The starting design was a 120-residue nanobody modelled against a bacterial HIT-like protein.

Target sequence: MSSIFTKIINGEIPSYKIYENEKVYAFLDIHPATRGHTLVVPKIEVDYFADVPADYATALMTAAQTISKALDQATGCKRTQLIIAGRDVPHTHIHLIPSENIGDIRTSDTLTFSDEEMEDIQEKIIAFL

Starting nanobody: EVQLVESGGGLVQPGRSLTLSCAASGFTISTYRMGWYRQAPGKQRELVAAIRRRNINYIDSVRGRFTISRDNAKNSIYLQMNSLRPEDTALYYCARVKIDWYYDSSADYWGQGTQVTVSS

Predicted structure:
Amino acid sequence: MSSIFTKIINGEIPSYKIYENEKVYAFLDIHPATRGHTLVVPKIEVDYFADVPADYATALMTAAQTISKALDQATGCKRTQLIIAGRDVPHTHIHLIPSENIGDIRTSDTLTFSDEEMEDIQEKIIAFL
Amino acid sequence: EVQLVESGGGLVQPGRSLTLSCAASGFTISTYRMGWYRQAPGKQRELVAAIRRRNINYIDSVRGRFTISRDNAKNSIYLQMNSLRPEDTALYYCARVKIDWYYDSSADYWGQGTQVTVSS
Repeated sequence: MSSIFTKIINGEIPSYKIYENEKVYAFLDIHPATRGHTLVVPKIEVDYFADVPADYATALMTAAQTISKALDQATGCKRTQLIIAGRDVPHTHIHLIPSENIGDIRTSDTLTFSDEEMEDIQEKIIAFL
Repeated sequence: EVQLVESGGGLVQPGRSLTLSCAASGFTISTYRMGWYRQAPGKQRELVAAIRRRNINYIDSVRGRFTISRDNAKNSIYLQMNSLRPEDTALYYCARVKIDWYYDSSADYWGQGTQVTVSS
């Protein structure tokens, strides 16, 4: 059975797409910790980050750097923080969280945005990619 | 009160094209995510394409062959289906779509469906 992130990658579940290449797909978290909170996932279904093949791990980190610069510019945040926790969905995902404070990485304290607000930040991020 | 009425289905040969239409009433489509789902015999209903403003999503199997579009003045959405294959045979539904990661996909209103049959 495919993970929900695999379904997002192949279009079975719609998403606010940010970035895509051969190995990586990135999209907005719909339960964001902060405005612009982005998930970066490998296009292979591997649960635990430590088990991710090296070429995918490299592609993930390269994409995360590119997207983080776009997030900083789109949100005006102090700095985008990166976390890999991996317990909610059995598919490796990097959280990129535009942040003012270290504590902003708490993914259990989520915000709600309308579709319109999500599309607005999506468009701003893409403009800086 | 809310109604979604599909049209444009039919029997076609592989490689040909069809255009599906969906007329909405009881709400204004421009402020909602609209989409097409399909259900083949013995299969679960699956999202095919969705559109809101400039955000467009397609399932991989139709990317590059199908195009979803919207006409706000007619309160309608369309699905242009090119290069049809037998595996595209299904009952096609117009829907008002919500993004929800915790379920495959969800919609709060559905049309009655229009049959597309691609004979091999």

Numbering ran sequentially along each chain, without an antibody scheme. The binder's CDR3 set Trp101 into a largely hydrophobic patch, while arginines in CDR1 and CDR2 faced an acidic helix carrying target Asp115, Glu119 and Glu123. Binder Leu47, Asn57, Ile59 and Asp60 lay along the target stretch from Asn10 to Pro14. All structures and outcomes here were computed, with no affinity measurements behind them.

## Candidate 1: T31S and D100S

Thr31 in CDR1 had no steady target contact, and Asp100 in CDR3 grazed target Ile30. Predicted engagement intensified greatly, and this became the parent sequence. Ser31 stayed free, Ser100 brushed target Ile13, and binder Tyr102 left target His31. Removing a charge beside the hydrophobic patch may have made burial easier.

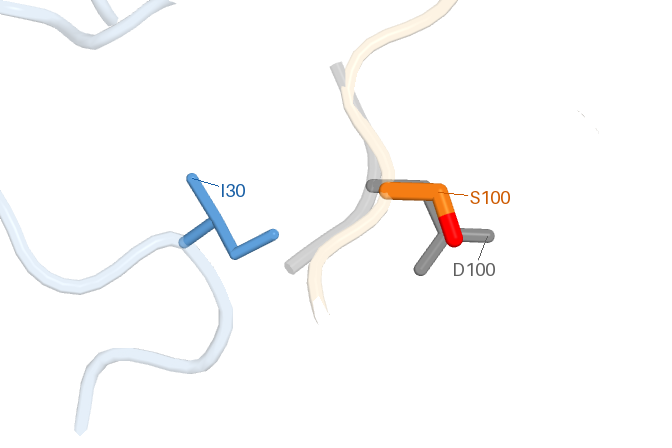
D100S beside target Ile30, with the old side chain gray, the new one orange and the target blue. The close-ups each come from a single predicted structure, whose polar contacts are dashed; the text follows the consensus of the predictions, so the two can differ.

## Candidate 2: W101Y and D104W

Trp101 nestled against target Ile4, Phe5, Ile8, Phe27, Asp29, Ile30 and Leu39, while Asp104, also in CDR3, had no steady partner. The pair severely hindered modelled binding. Tyr101 reached target Ser15 and hydrogen-bonded to the Leu28 backbone, but lost Ile4, Phe5, Asp29 and Leu39. Trp104 found no partner. The smaller ring at 101 probably filled the patch less well, though its effect was not isolated.

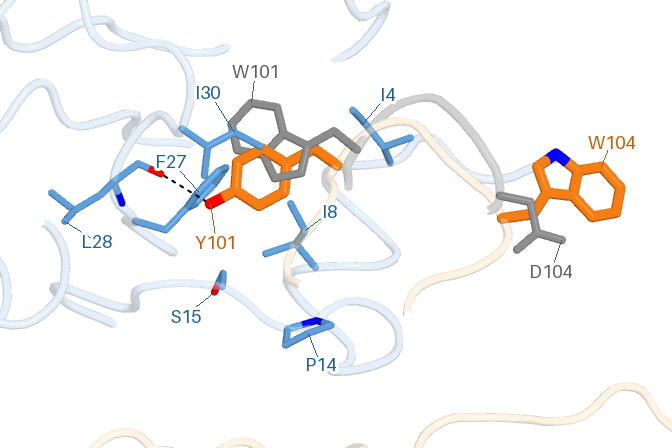
W101Y and D104W, with target Ile4, Ile8, Phe27, Leu28 and Ile30.

## Candidate 3: R33V and R52Y

Arg33 in CDR1 and Arg52 in CDR2 both formed salt bridges with target Asp115 and Glu119. The change was predicted to be strongly affinity-reducing. No reliable pose emerged, so lost attraction to the acidic helix was only a plausible explanation.

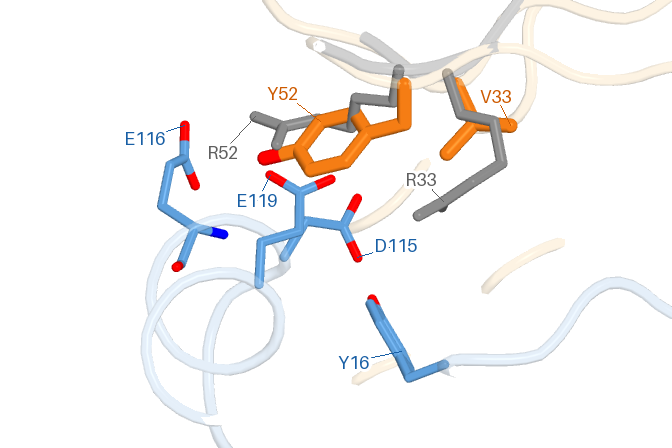
R33V and R52Y laid onto the parent's pose, near target Tyr16, Asp115 and Glu119.

## Candidate 4: R52H and N57E

Arg52 paired with the acidic helix, while Asn57 in CDR2 rested on target Pro14 and hydrogen-bonded to the Gly11 backbone. Computed engagement waned sharply, and the binder could not be placed with confidence. Histidine is shorter than arginine and mostly neutral, and glutamate added negative charge near an acidic surface, so either could have hurt.

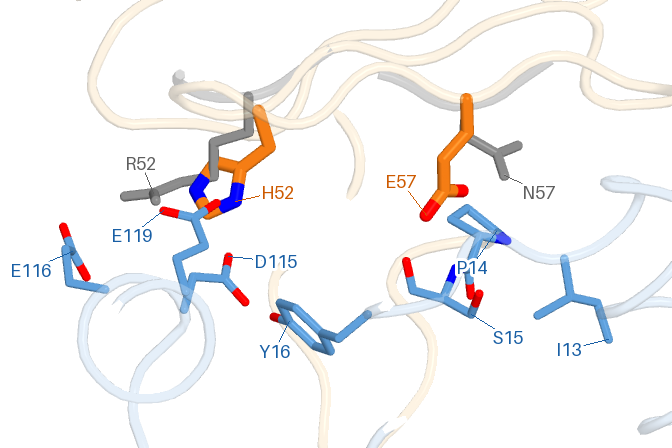
R52H and N57E laid onto the parent's pose, near target Pro14, Asp115 and Glu119.

## Candidate 5: Y58K

Tyr58 in CDR2 only skimmed target Asn10 and Gly11. Lysine greatly hindered predicted binding and left the pose uncertain. Such light contacts did not explain the loss; perhaps the tyrosine supported the nanobody's own structure.

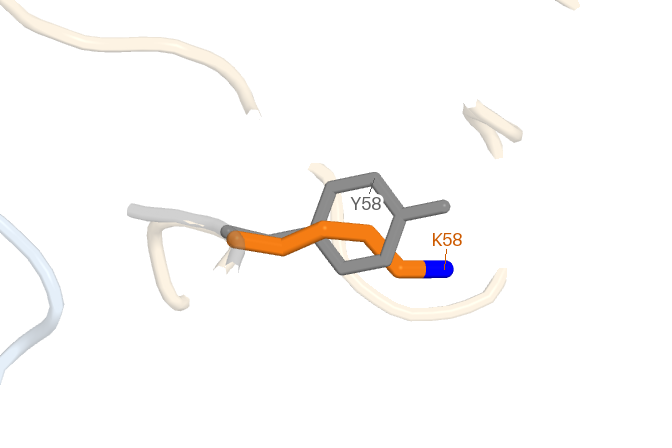
Y58K, with no target residue close enough to draw.

## Candidate 6: R53V

Arg53 in CDR2 formed salt bridges with target Glu119 and Asp120. The replacement was roughly affinity-neutral in the prediction and was not kept. Val53 hydrogen-bonded to target Glu119 through its backbone, and binder Arg54 picked up the bridge to Asp120, which may have compensated.

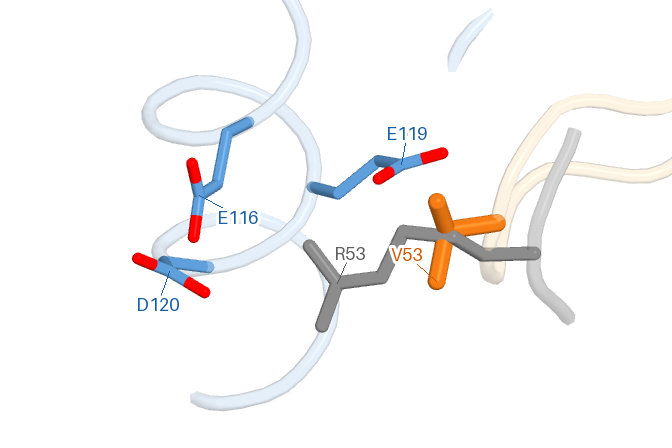
R53V beside target Glu116, Glu119 and Asp120.

## Candidate 7: Y58N and W101F

Tyr58 lay lightly against target Asn10 and Gly11, and Trp101 covered the hydrophobic patch. Predicted engagement fell steeply, with no dependable pose to inspect. Both side chains shrank, and either loss could have been responsible.

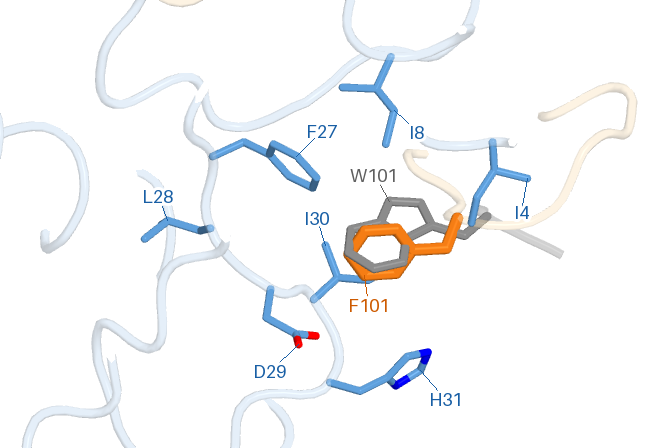
W101F among target Ile4, Ile8, Phe27 and Ile30.

## Candidate 8: I59F

Ile59 in CDR2 sat against target Gly11 and Glu12. Phenylalanine hindered modelled binding. It kept target Glu12 and traded Gly11 for Asn10, suggesting that this polar edge offered little reward for a bulky ring.

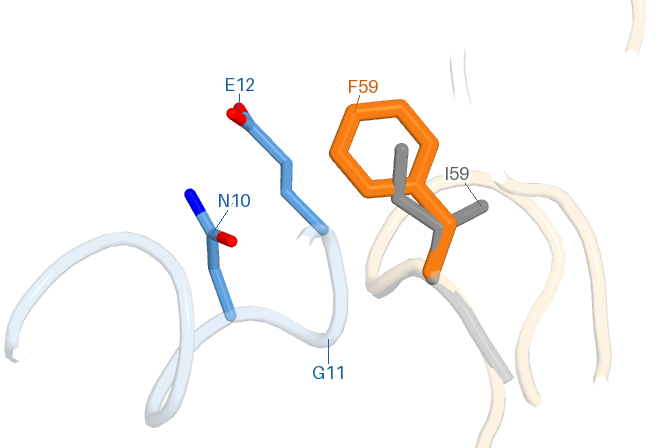
I59F beside target Asn10, Gly11 and Glu12.

## Candidate 9: S100D

Ser100 brushed target Ile13, and this replacement restored the original aspartate while retaining Ser31. It was computed to be strongly affinity-reducing. Asp100 grazed target Ile30 and His31, and binder Tyr102 returned to His31. This isolated position 100 as important to the earlier gain, possibly because a carboxylate was costly to desolvate there.

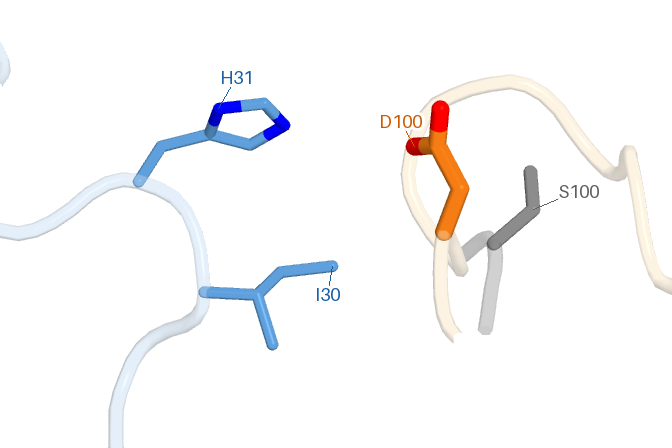
S100D beside target Ile30 and His31.

## Candidate 10: R33Q and R53K

Arg33 bridged to target Asp115 and Glu119, and Arg53 to Glu119 and Asp120. Expected engagement waned greatly, and no trustworthy pose was found. Since position 53 had tolerated valine, Gln33 was the likelier cause, though it was not tested alone.

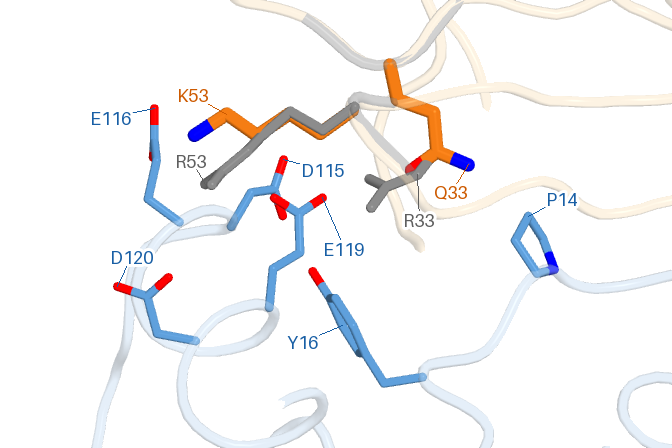
R33Q and R53K laid onto the parent's pose, near target Asp115, Glu119 and Asp120.

## Candidate 11: R54H and W101F

Arg54 in CDR2 formed a salt bridge with target Glu123, while Trp101 spanned the hydrophobic patch. Together the replacements badly hindered predicted binding. His54 scarcely reached Glu123, although binder Arg53 took over that bridge. Phe101 retained only target Ile4, Ile8 and Ile30, again suggesting that a smaller ring covered too little.

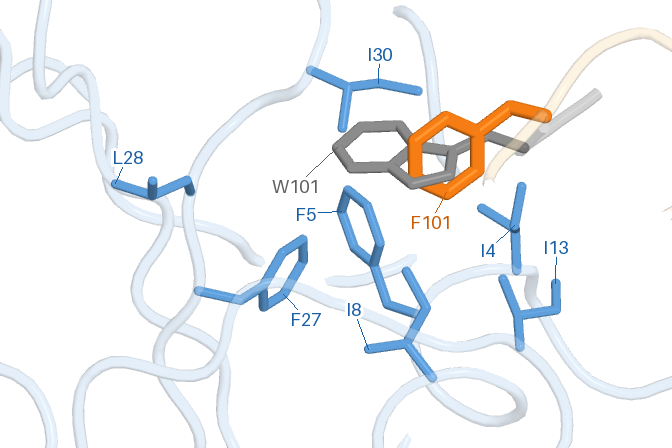
W101F with target Ile4, Phe5, Ile8, Phe27 and Ile30.

## Candidate 12: R33W

Arg33 paired with target Asp115 and Glu119. Tryptophan was predicted to be affinity-enhancing and entered the parent sequence. It lay against target Pro14, Ser15 and Tyr16 and hydrogen-bonded to Tyr16. Binder Ala50 also gained target Pro14, while binder Ile99 lost Tyr16. Broad packing on this loop apparently outweighed the lost salt bridges, perhaps because binder Arg52 still held the helix.

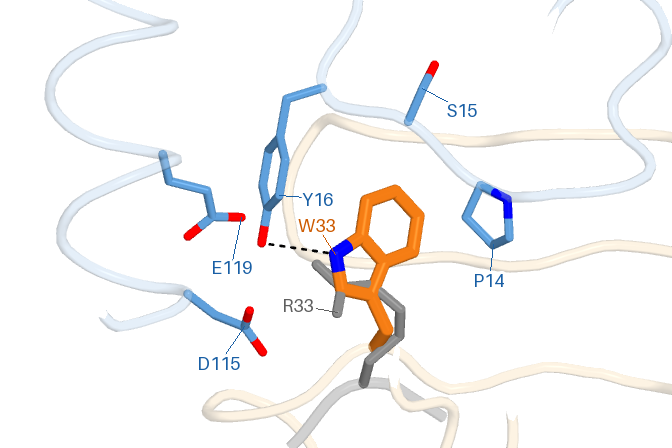
R33W with target Pro14, Ser15, Tyr16, Asp115 and Glu119.

## Candidate 13: Y103D and S105L

Neither Tyr103 nor Ser105 in CDR3 touched the target steadily. Modelled engagement intensified, and both replacements joined the parent sequence. The new residues also lacked steady partners, so contacts did not explain the gain. An effect on loop shape was possible.

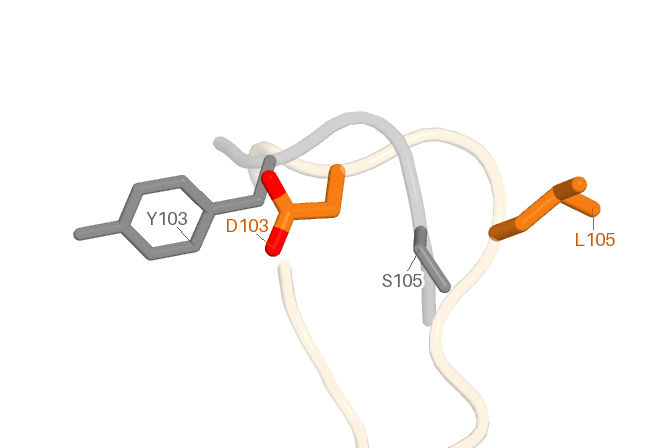
Y103D and S105L, with no target residue near enough to draw.

## Candidate 14: W33R and W101Y

Trp33 covered target Pro14 through Tyr16, and Trp101 occupied the hydrophobic patch. The pair greatly hindered computed binding. Arg33 regained its salt bridges, and Tyr101 again bonded to the target Leu28 backbone while losing Ile4, Phe5, Asp29 and Leu39. Polar contacts seemed a poor exchange for broad packing.

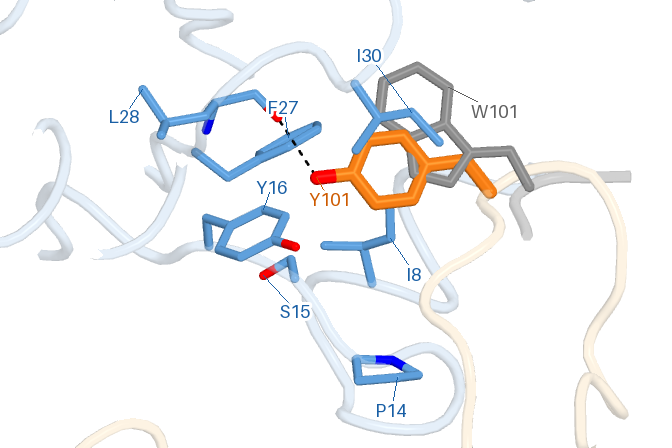
W101Y with target Ile8, Ser15, Phe27, Leu28 and Ile30.

## Candidate 15: W33N

Trp33 lay along the target loop and hydrogen-bonded to its Tyr16. Asparagine was strongly affinity-reducing in the model. It only grazed target Tyr16, Asp115 and Glu119, and binder Asn57 lost target Pro14. The small amide apparently supplied neither tryptophan's surface nor arginine's charge.

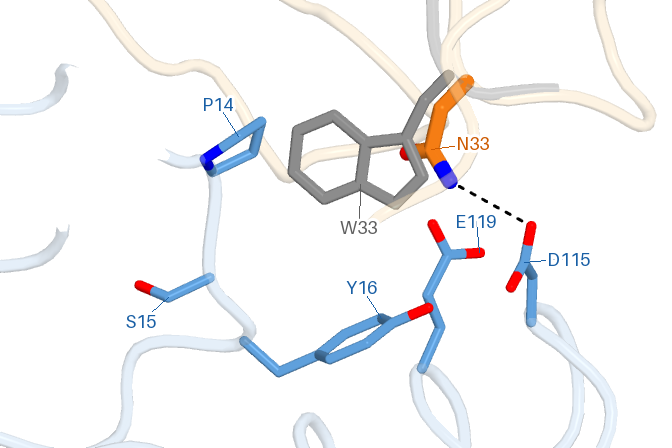
W33N with target Pro14, Ser15, Tyr16, Asp115 and Glu119.

## Candidate 16: N55Y and Y58F

Asn55 in CDR2 hydrogen-bonded to target Gln122, and Tyr58 skimmed target Asn10 and Gly11. Predicted engagement dropped sharply. Tyr55 leaned on target Gln122 and Ile126 without that bond. Phe58 kept the light contacts, but binder Asp60 lost its backbone bond to target Asn10. The missing hydrogen bonds may have mattered, though neither replacement could be singled out.

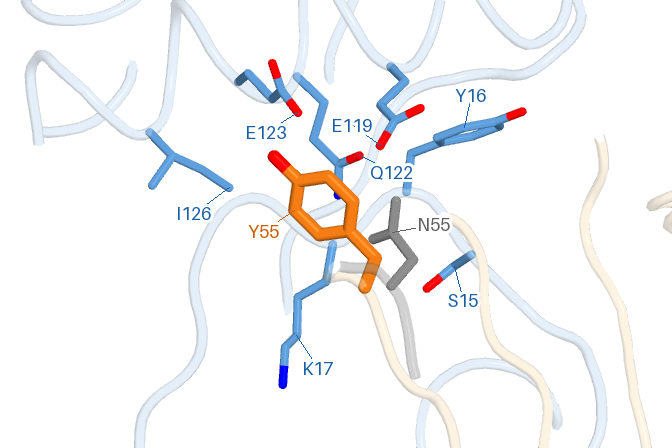
N55Y near target Tyr16, Gln122, Glu123 and Ile126.

## Candidate 17: Y58F and I99P

Tyr58 brushed target Asn10 and Gly11, while Ile99 in CDR3 rested on target Pro14. The pair severely hindered expected binding. Phe58 made the same contacts, whereas Pro99 left Pro14 and just reached target Ile30. Proline may have distorted the loop carrying Trp101, but losing the Tyr58 hydroxyl could also have contributed.

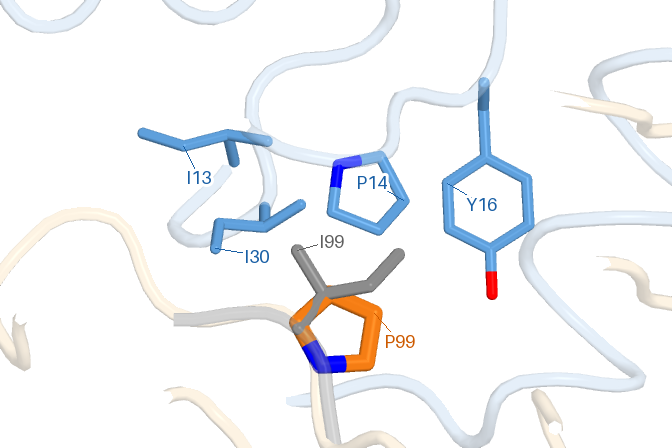
I99P near target Ile13, Pro14, Tyr16 and Ile30.

## Candidate 18: R53D and I59T

In this parent, Arg53 bridged to target Glu119 and Glu123, and Ile59 sat against target Glu12. The change was predicted to be about affinity-neutral and was not kept. Asp53 lay against Glu119 despite their like charges, and Thr59 lightly touched target Asn10 through Glu12. These contacts did not explain the tolerance, although it echoed R53V.

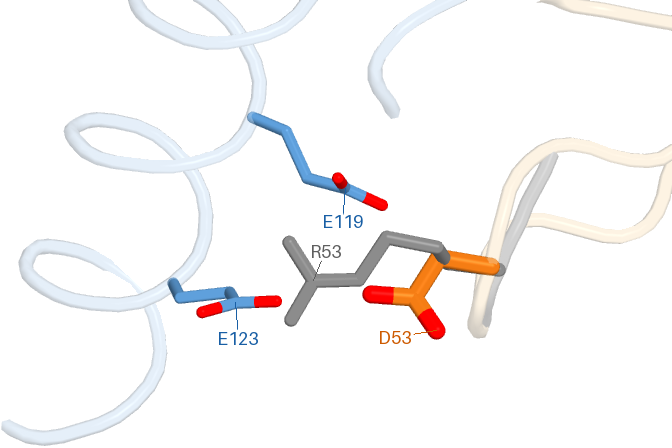
R53D beside target Glu119 and Glu123.

## The resulting design and what the target favored

Candidate 13 was the best overall, carrying T31S, R33W, D100S, Y103D and S105L, with predicted binding far better than the start.

Final sequence: EVQLVESGGGLVQPGRSLTLSCAASGFTISSYWMGWYRQAPGKQRELVAAIRRRNINYIDSVRGRFTISRDNAKNSIYLQMNSLRPEDTALYYCARVKISWYDDLSADYWGQGTQVTVSS

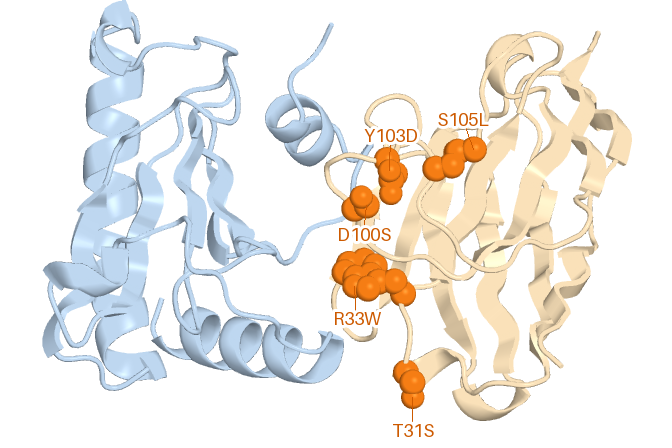
The final complex, with the target pale blue, the binder pale orange and side chains that differ from the start as orange spheres.

The predictions favored tryptophan at binder position 101, covering the patch around target Ile8 and Phe27, and at 33, covering target Pro14 through Tyr16. They preferred small, neutral serine to aspartate at 100. The best design also kept binder Arg52 against the acidic helix, Asn55 and Asn57 as hydrogen-bonding partners, and Ile99 on target Pro14, though these were only ever replaced alongside other residues. Binder Asp103 and Leu105 were favored as a pair, and position 53 was permissive despite its salt bridges.

The predictions argued against asparagine at 33, phenylalanine at 59 and lysine at 58. Every candidate that replaced Tyr58 or put a smaller ring at 101 fared far worse, so they favored leaving both of those aromatics in place.